Mutating a nanobody against bacterial ribosomal protein uS15

A surface that mixes exposed hydrophobic side chains with many arginines and lysines poses two problems at once: a binder has to cover the nonpolar patch while accommodating the positive charges around it. Here that surface is a mostly helical face of the bacterial small ribosomal subunit protein uS15, and the binder is a nanobody. All structures and binding changes described here are computational predictions, not experimental observations.

Target sequence: MNVSTPETIAAFQKNSNDTGSAPVQIALLTDRINNLTTHFKTHKSDRHSRHGLLKIIRKRQKQLKYLKRTDSEQYYHVIKQLGIRDK

Starting nanobody: EVQLVESGGGTVQPGGSLRLSCEVSGTFSEIDMMGWDRQAPGKQRELVATIIGEDFIIYADSVKGRFAISRDKDKNTVYLEMNNLKPEDTAVYYCDVEVRGAETGEPLGSWGQGTQVTVSS

Predicted starting complex, target first:
């Protein structure tokens, strides 16, 4: 999934310089979560990978809370596009 | 020190249902992960389902749509509802948890002794 990082950024950018906005960060974190989840499924229970995944999930939750508070329309668009459950 | 009490295993016919539970007790400040692995005869231990953090859920592809994992935060208990069971689901199912130590914040992992699930006619 790292192969799709430039495409992920492009799908949610406001412009070509947008690498740090909440939608872009949420998309990048979701790619990392998907990659680690696949690793987690194909390798036995690895507690170091588990910690890494937990940290990334919490970071994404922080960005999602921010986006929901500041731009709820875009929040709902982003979670639908990325398959993230509404909170 | 963390103790796990597993229950709910057994033998069912194909298409049947079972509900596993695992109660976590002991001294800890937070449960960071709770879930289920399984090991079938002659196979490596594999993930079935897990809840990471508060509500991030991962299912193995082979069980998605048939199994549902949930937790009761008040009881520190994780459940696995297994529906439409198939012979390939036959395995020992292990509760697998990771908690955060009450004083140090160090991760503490523990898994149960396992409970047998057998799906046969």
């Amino acid at each position: 999934m790292n192969v799709s990082t430039p495409e992920t950024i492009a799908a949610f950018q406001k412009n070509s310089n947008d690498t740090g906005s909440a939608p872009v960060q949420i998309a990048l974190l979701t790619d990392r979560i998907n990659n680690l989840t696949t690793h987690f499924k194909t390798h036995k229970s690895d507690r170091h990978s588990r910690h890494g995944l937990l940290k990334i999930i919490r970071k994404r939750q922080k960005q999602l809370k921010y986006l929901k508070r500041t731009d709820s329309e875009q929040y709902y668009h982003v979670i639908k596009q990325l398959g993230i459950r509404d909170k | 020190e963390v103790q796990l009490v597993e229950s709910g295993g057994g033998t069912v016919q194909p298409g049947g249902s079972l509900r596993l539970s695992c109660e976590v007790s002991g001294t800890f400040s937070e449960i960071d992960m709770m879930g289920w692995d399984r090991q079938a005869p002659g196979k490596q231990r594999e993930l079935v389902a897990t809840i990471i953090g508060e509500d991030f859920i991962i299912y193995a592809d082979s069980v998605k749509g048939r199994f549902a994992i949930s937790r009761d935060k008040d009881k520190n208990t994780v459940y696995l509802e297994m529906n439409n069971l198939k012979p390939e689901d036959t395995a020992v199912y292990y509760c697998d948890v990771e908690v955060r130590g009450a004083e140090t914040g160090e991760p503490l992992g523990s898994w149960g002794q396992g409970t047998q699930v057998t799906v046969s006619s």

Residues are numbered sequentially along each chain, not by an antibody scheme. At the start, Ile52, Phe56 and Ile58 of the binder's CDR2 loop cover target Ile33, Thr37, Phe40, Leu53, Leu54 and Ile57. Acidic binder residues pair with target Lys41, Arg47, Arg50, Arg58 and Lys87. Each variant is made from the running best and compared with it.

Gly109 to Glu, in CDR3, is a predicted gain and becomes the running best. The glycine only grazes target Arg47, whereas the glutamate forms a salt bridge with target Arg50, a plausible source of the gain. Elsewhere, binder Asp37 pairs with target Lys44, while binder Asp96 loses its bridge to target Arg47.

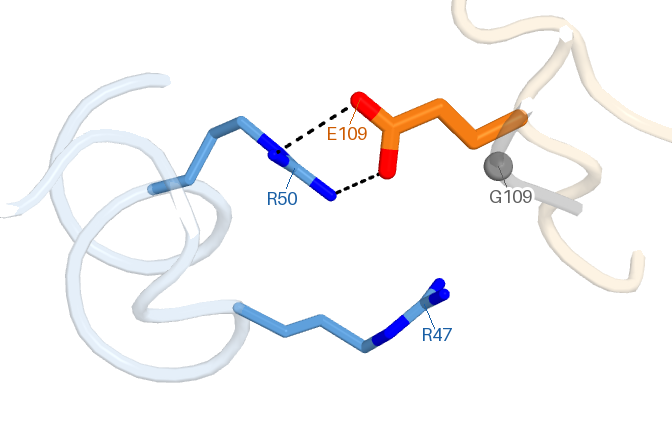
Gly109 to Glu, with the old side chain in gray, the new one in orange, and target Arg47 and Arg50 in blue. Here and below, any dashes link polar atoms that lie close in one sampled model; some don't hold up in repeat predictions, and the text doesn't count them.

Glu30 to His in CDR1, with Ile58 to Trp in CDR2, is expected to hurt badly. The histidine gives up a salt bridge with target Arg58. The tryptophan keeps target Thr37 and Phe40 and hydrogen bonds to the Thr37 backbone, but loses Lys41. The pose shifts, perhaps to fit the bulky ring, and neither mutation is kept.

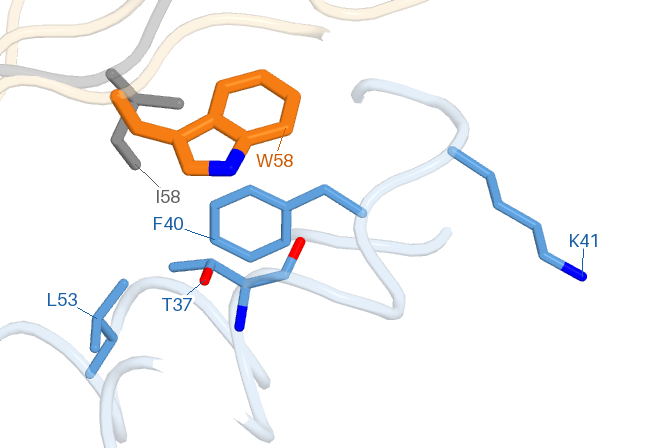
Ile58 to Trp beside target Thr37, Phe40, Lys41 and Leu53.

Met33 to Phe in CDR1, with Glu109 back to Gly, leaves predicted binding about level, so the running best stands. Binder position 33 stays against target Arg50 and trades Lys44 for Leu54, while the bridge from position 109 disappears. The aromatic packing may offset that loss.

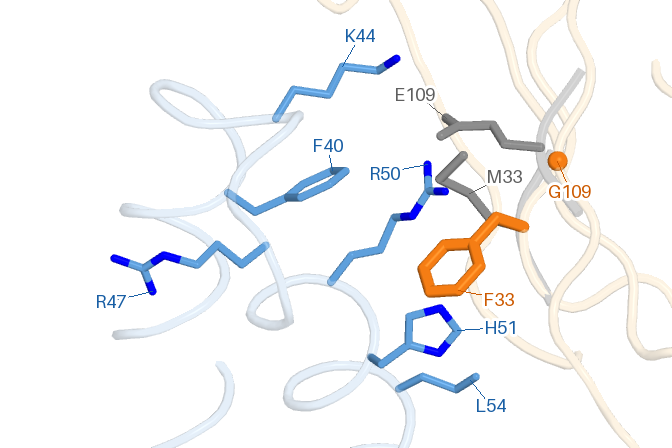
Met33 to Phe and Glu109 to Gly near target Lys44, Arg50 and Leu54.

Glu30 to Leu, with Thr50 to Val in CDR2, underperforms in silico and is dropped. The leucine has no stable contact to replace the bridge to target Arg58. The valine rests on target Phe40 as the threonine does, though it lacks the hydroxyl. Losing either polar group could be responsible.

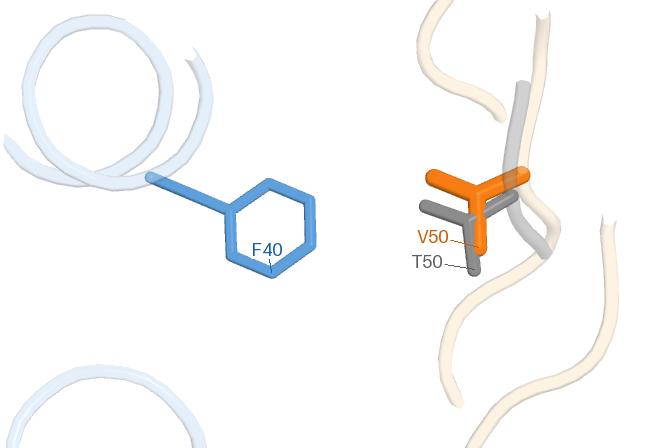
Thr50 to Val against target Phe40.

Thr50 to Val with Ile58 to Glu makes a poorer predicted binder. The valine again meets target Phe40. The glutamate keeps target Thr37 and bridges to Lys41, but gives up the isoleucine's contact with Phe40. A charge pair may be poor compensation for nonpolar cover here, although the valine could also carry the cost.

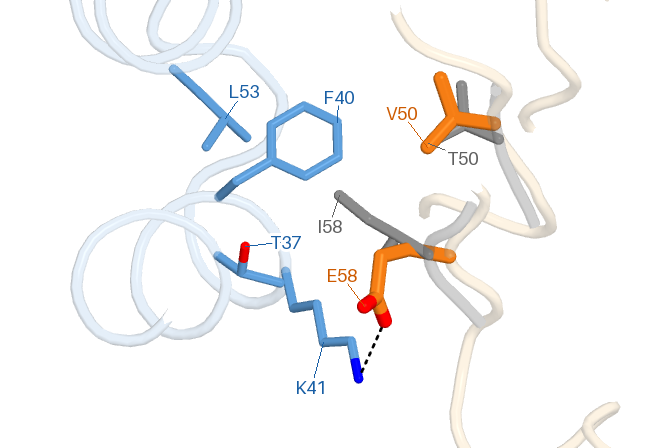
Ile58 to Glu and Thr50 to Val near target Thr37, Phe40 and Lys41.

Phe56 to Leu and Ile57 to Gln, both in CDR2, give a predicted loss. The leucine retains the ring's partners, target Ile33 and Ile57, and adds Leu53. Binder position 57 goes from no lasting contact to brushing target Arg85. These contacts do not explain the loss.

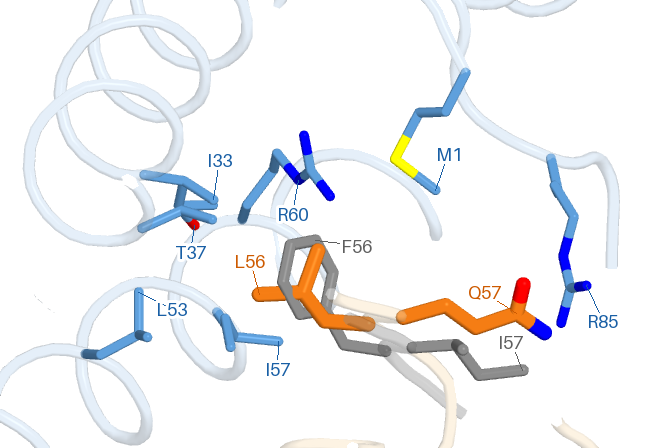
Phe56 to Leu and Ile57 to Gln near target Ile33, Leu53, Ile57 and Arg85.

Phe56 to Asn with Ile58 to Val outperforms the running best in silico, and both are carried forward. The asparagine keeps target Ile57 but loses Ile33, while the smaller valine still reaches Thr37, Phe40 and Lys41. Binder Met33 now meets target Phe40, and binder Thr50 hydrogen bonds to target Lys44. Smaller side chains may let their neighbors settle closer, but neither mutation can be credited alone.

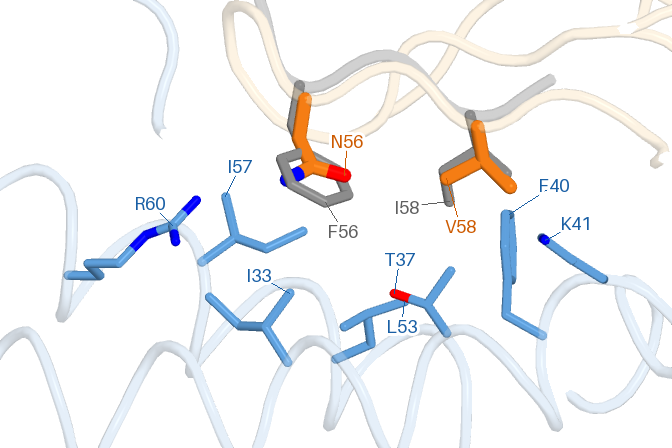
Ile58 to Val and Phe56 to Asn near target Ile33, Thr37, Phe40, Lys41 and Ile57.

Asp32 to Ala in CDR1, with Glu54 to Arg in CDR2, produces a large predicted loss. The aspartate lies against target Leu54 and bridges to Arg58, and alanine hardly reaches either. The arginine, replacing a residue with no stable contact, skims target Gln61 and Lys87. Both mutations make the binder more positive, which probably suits this basic surface poorly.

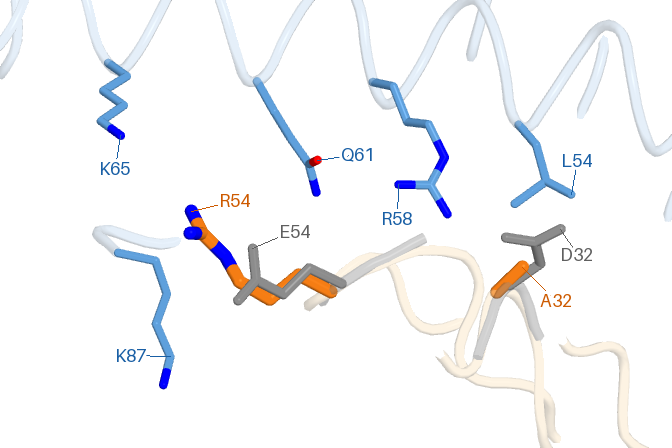
Asp32 to Ala and Glu54 to Arg near target Leu54, Arg58, Gln61 and Lys87.

Thr50 to Val, with Gly53 to Asn in CDR2, is a far poorer predicted binder. It cannot be placed reliably on the target, so only the old contacts offer clues. Valine cannot make the threonine's hydrogen bond to target Lys44, and asparagine may crowd the spot where glycine just meets target Leu54.

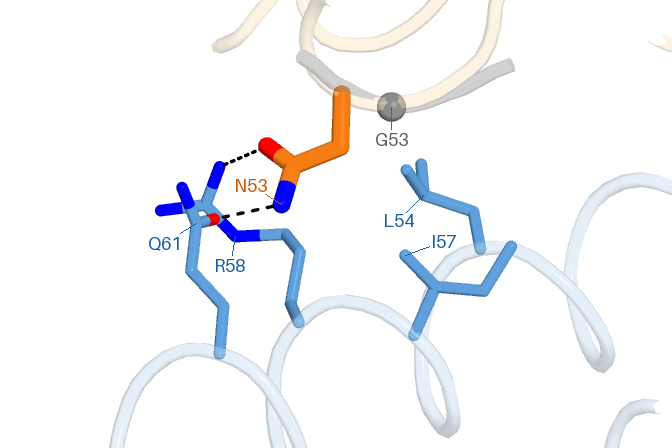
Gly53 to Asn with target Leu54, Ile57, Arg58 and Gln61.

Gly53 to Leu with Glu109 to Arg underperforms severely in silico. The leucine adds packing against target Leu54, Ile57, Arg58 and Gln61. The arginine, however, replaces a salt bridge with positive charge beside target Lys44 and Arg50, and binder Met33 and Thr50 both let go of that lysine. Repulsion is a likely contributor, and the loop may also need glycine's flexibility.

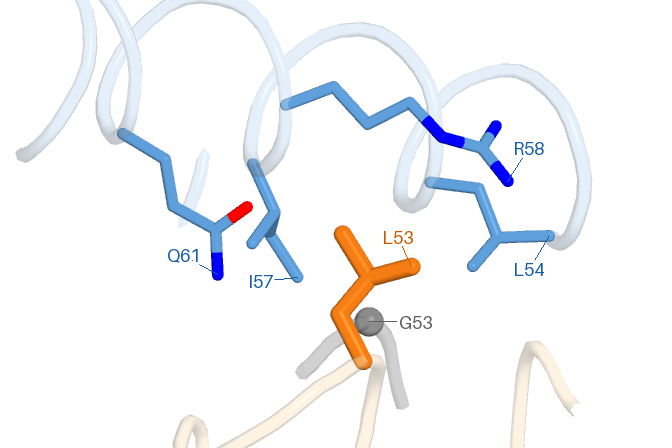
Gly53 to Leu with target Leu54, Ile57, Arg58 and Gln61.

Glu30 to Arg makes little predicted difference and is not adopted. The salt bridge to target Arg58 gives way to two arginines lying against each other, while binder Arg100 is no longer close to that charge. The bridge from position 30 therefore looks dispensable, at least when packing replaces it.

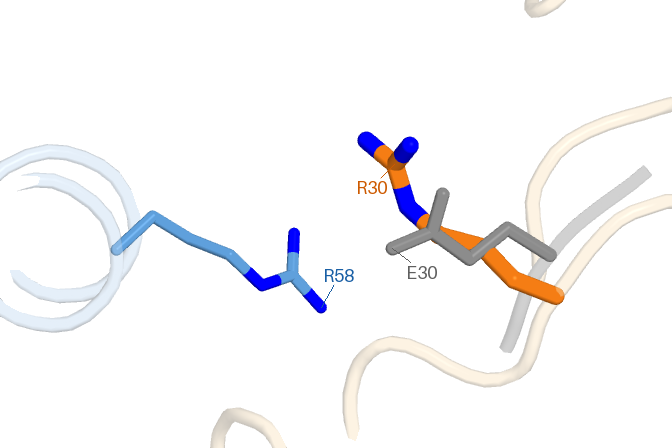
Glu30 to Arg beside target Arg58.

Arg100 to Glu, in CDR3, is expected to hurt greatly. Locally it turns a like-charge approach to target Arg58 into a salt bridge. Across the interface, though, binder Met33 loses target Phe40 and Lys44, and binder Asp37 stops packing against that lysine. The new pair may draw the binder away from more valuable contacts.

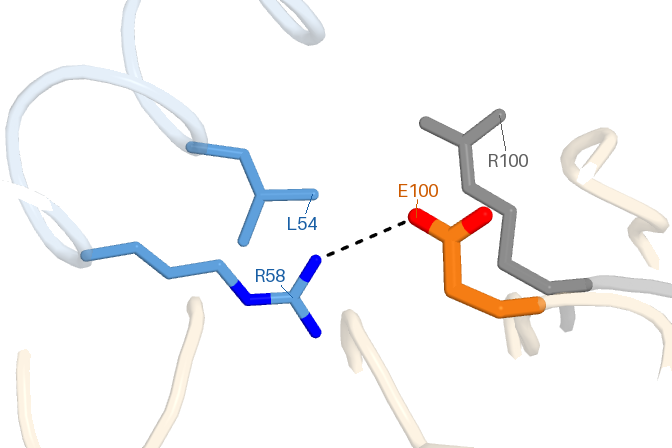
Arg100 to Glu near target Leu54 and Arg58.

Met33 to Ala brings a large predicted loss. The methionine spans target Phe40, Lys44 and Arg50, and without it no dependable binding pose emerges. A long, flexible side chain can lie along both an aromatic ring and the carbon stems of basic residues, a space that alanine presumably leaves empty.

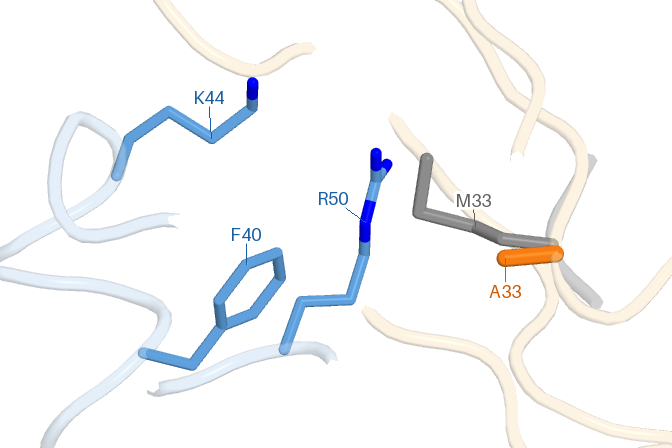
Met33 to Ala with target Phe40, Lys44 and Arg50.

Glu98 to Leu, in CDR3, yields a much poorer predicted binder, whose placement on the target is uncertain. The glutamate bridges to target Arg47 and Arg50, and both hydrogen bonds to and rests against His51. Leucine has similar bulk but can make none of those polar bonds, suggesting that the carboxylate anchors this region.

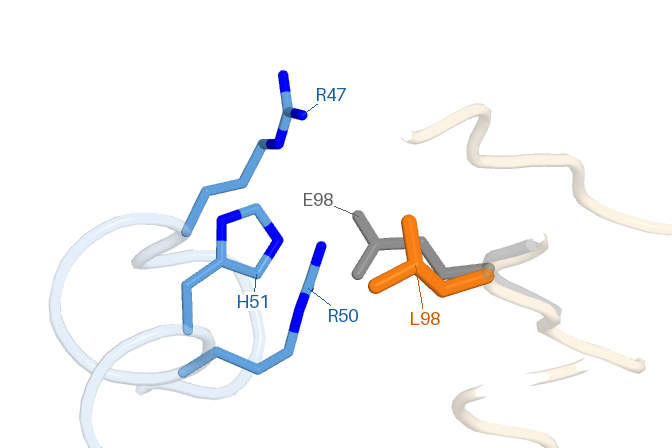
Glu98 to Leu, laid onto the earlier design's pose, with target Arg47, Arg50 and His51.

With Glu30 to Trp and Glu109 to Lys, the predicted loss is large. Salt bridges to target Arg58 and Arg50, respectively, dwindle to glancing contacts. Binder Met33 and Thr50 release target Lys44, as in the variant with arginine at 109. That parallel points to positive charge at 109, though neither variant isolates it.

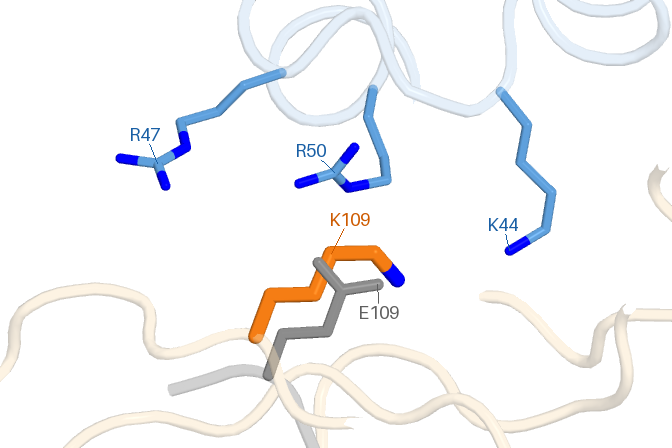
Glu109 to Lys near target Lys44, Arg47 and Arg50.

Asp32 to Glu, with Tyr59 to Val in CDR2, is expected to hurt. The longer acid still lies on target Leu54 but loses the bridge to Arg58, while either residue at binder position 59 only brushes target Lys41. Side-chain length may matter at position 32, although removing the tyrosine could contribute.

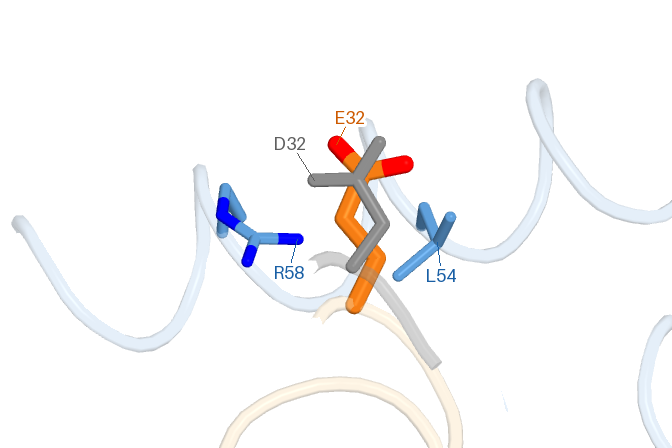
Asp32 to Glu beside target Leu54 and Arg58.

Ile52 to Leu in CDR2, with Asn56 back to Phe, is a better predicted binder and becomes the running best. The leucine keeps target Phe40, Leu53 and Ile57 but leaves Leu54, and the phenylalanine regains Ile33 alongside Ile57. Binder Met33 loses target Phe40. The pair may fit the hydrophobic patch better, but their separate shares are unknown.

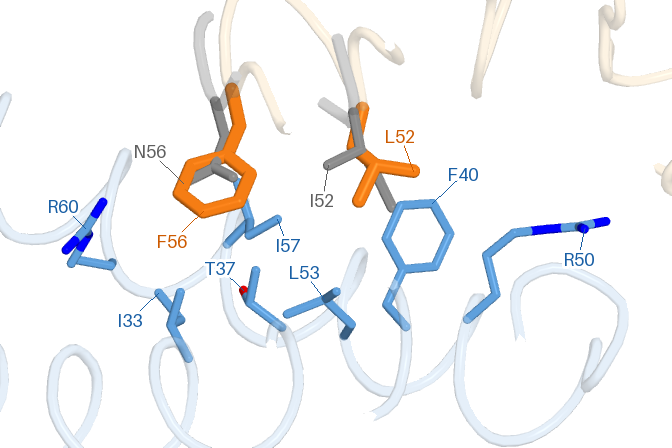
Ile52 to Leu and Asn56 to Phe near target Ile33, Phe40, Leu53 and Ile57.

This last variant is the overall best, a far better predicted binder than the start, with a confidently modelled interface. It carries Ile52 to Leu, Ile58 to Val and Gly109 to Glu.

Final nanobody: EVQLVESGGGTVQPGGSLRLSCEVSGTFSEIDMMGWDRQAPGKQRELVATILGEDFIVYADSVKGRFAISRDKDKNTVYLEMNNLKPEDTAVYYCDVEVRGAETGEPLESWGQGTQVTVSS

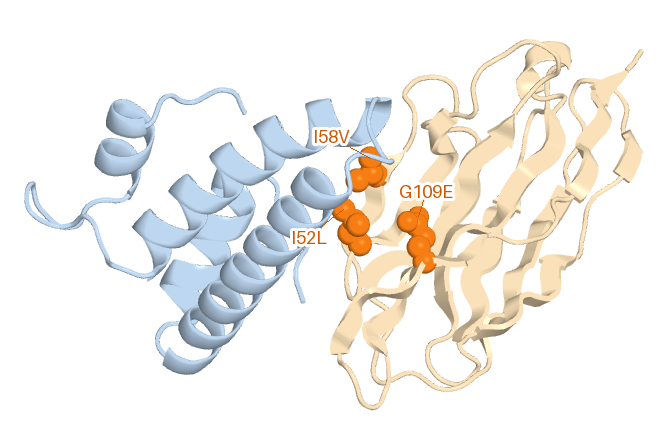
The final complex, with the target in pale blue, the binder in pale orange, and side chains that differ from the start as orange spheres.

The predictions favor a hydrophobic center bordered by well-placed acids. Binder Leu52, Phe56 and Val58 together cover target Ile33, Thr37, Phe40, Leu53 and Ile57, and binder position 33 needs a sizable nonpolar side chain against target Arg50. Among the acids, binder Glu98 has the clearest support, engaging target Arg47, Arg50 and His51, with binder Glu109 adding a bridge to that same Arg50. Paired mutations suggest, less firmly, keeping binder Asp32 for target Arg58, the hydroxyl of binder Thr50 for target Lys44, and glycine at binder position 53.

On the binder, the predictions disfavor alanine at 33, leucine at 98 and glutamate at 100, and probably also positive charge at 109 and tryptophan or glutamate at 58. Charge matching alone is an unreliable guide: position 30 tolerates reversal, and a new salt bridge can accompany a predicted loss when packing around target Phe40 and Lys44 gives way.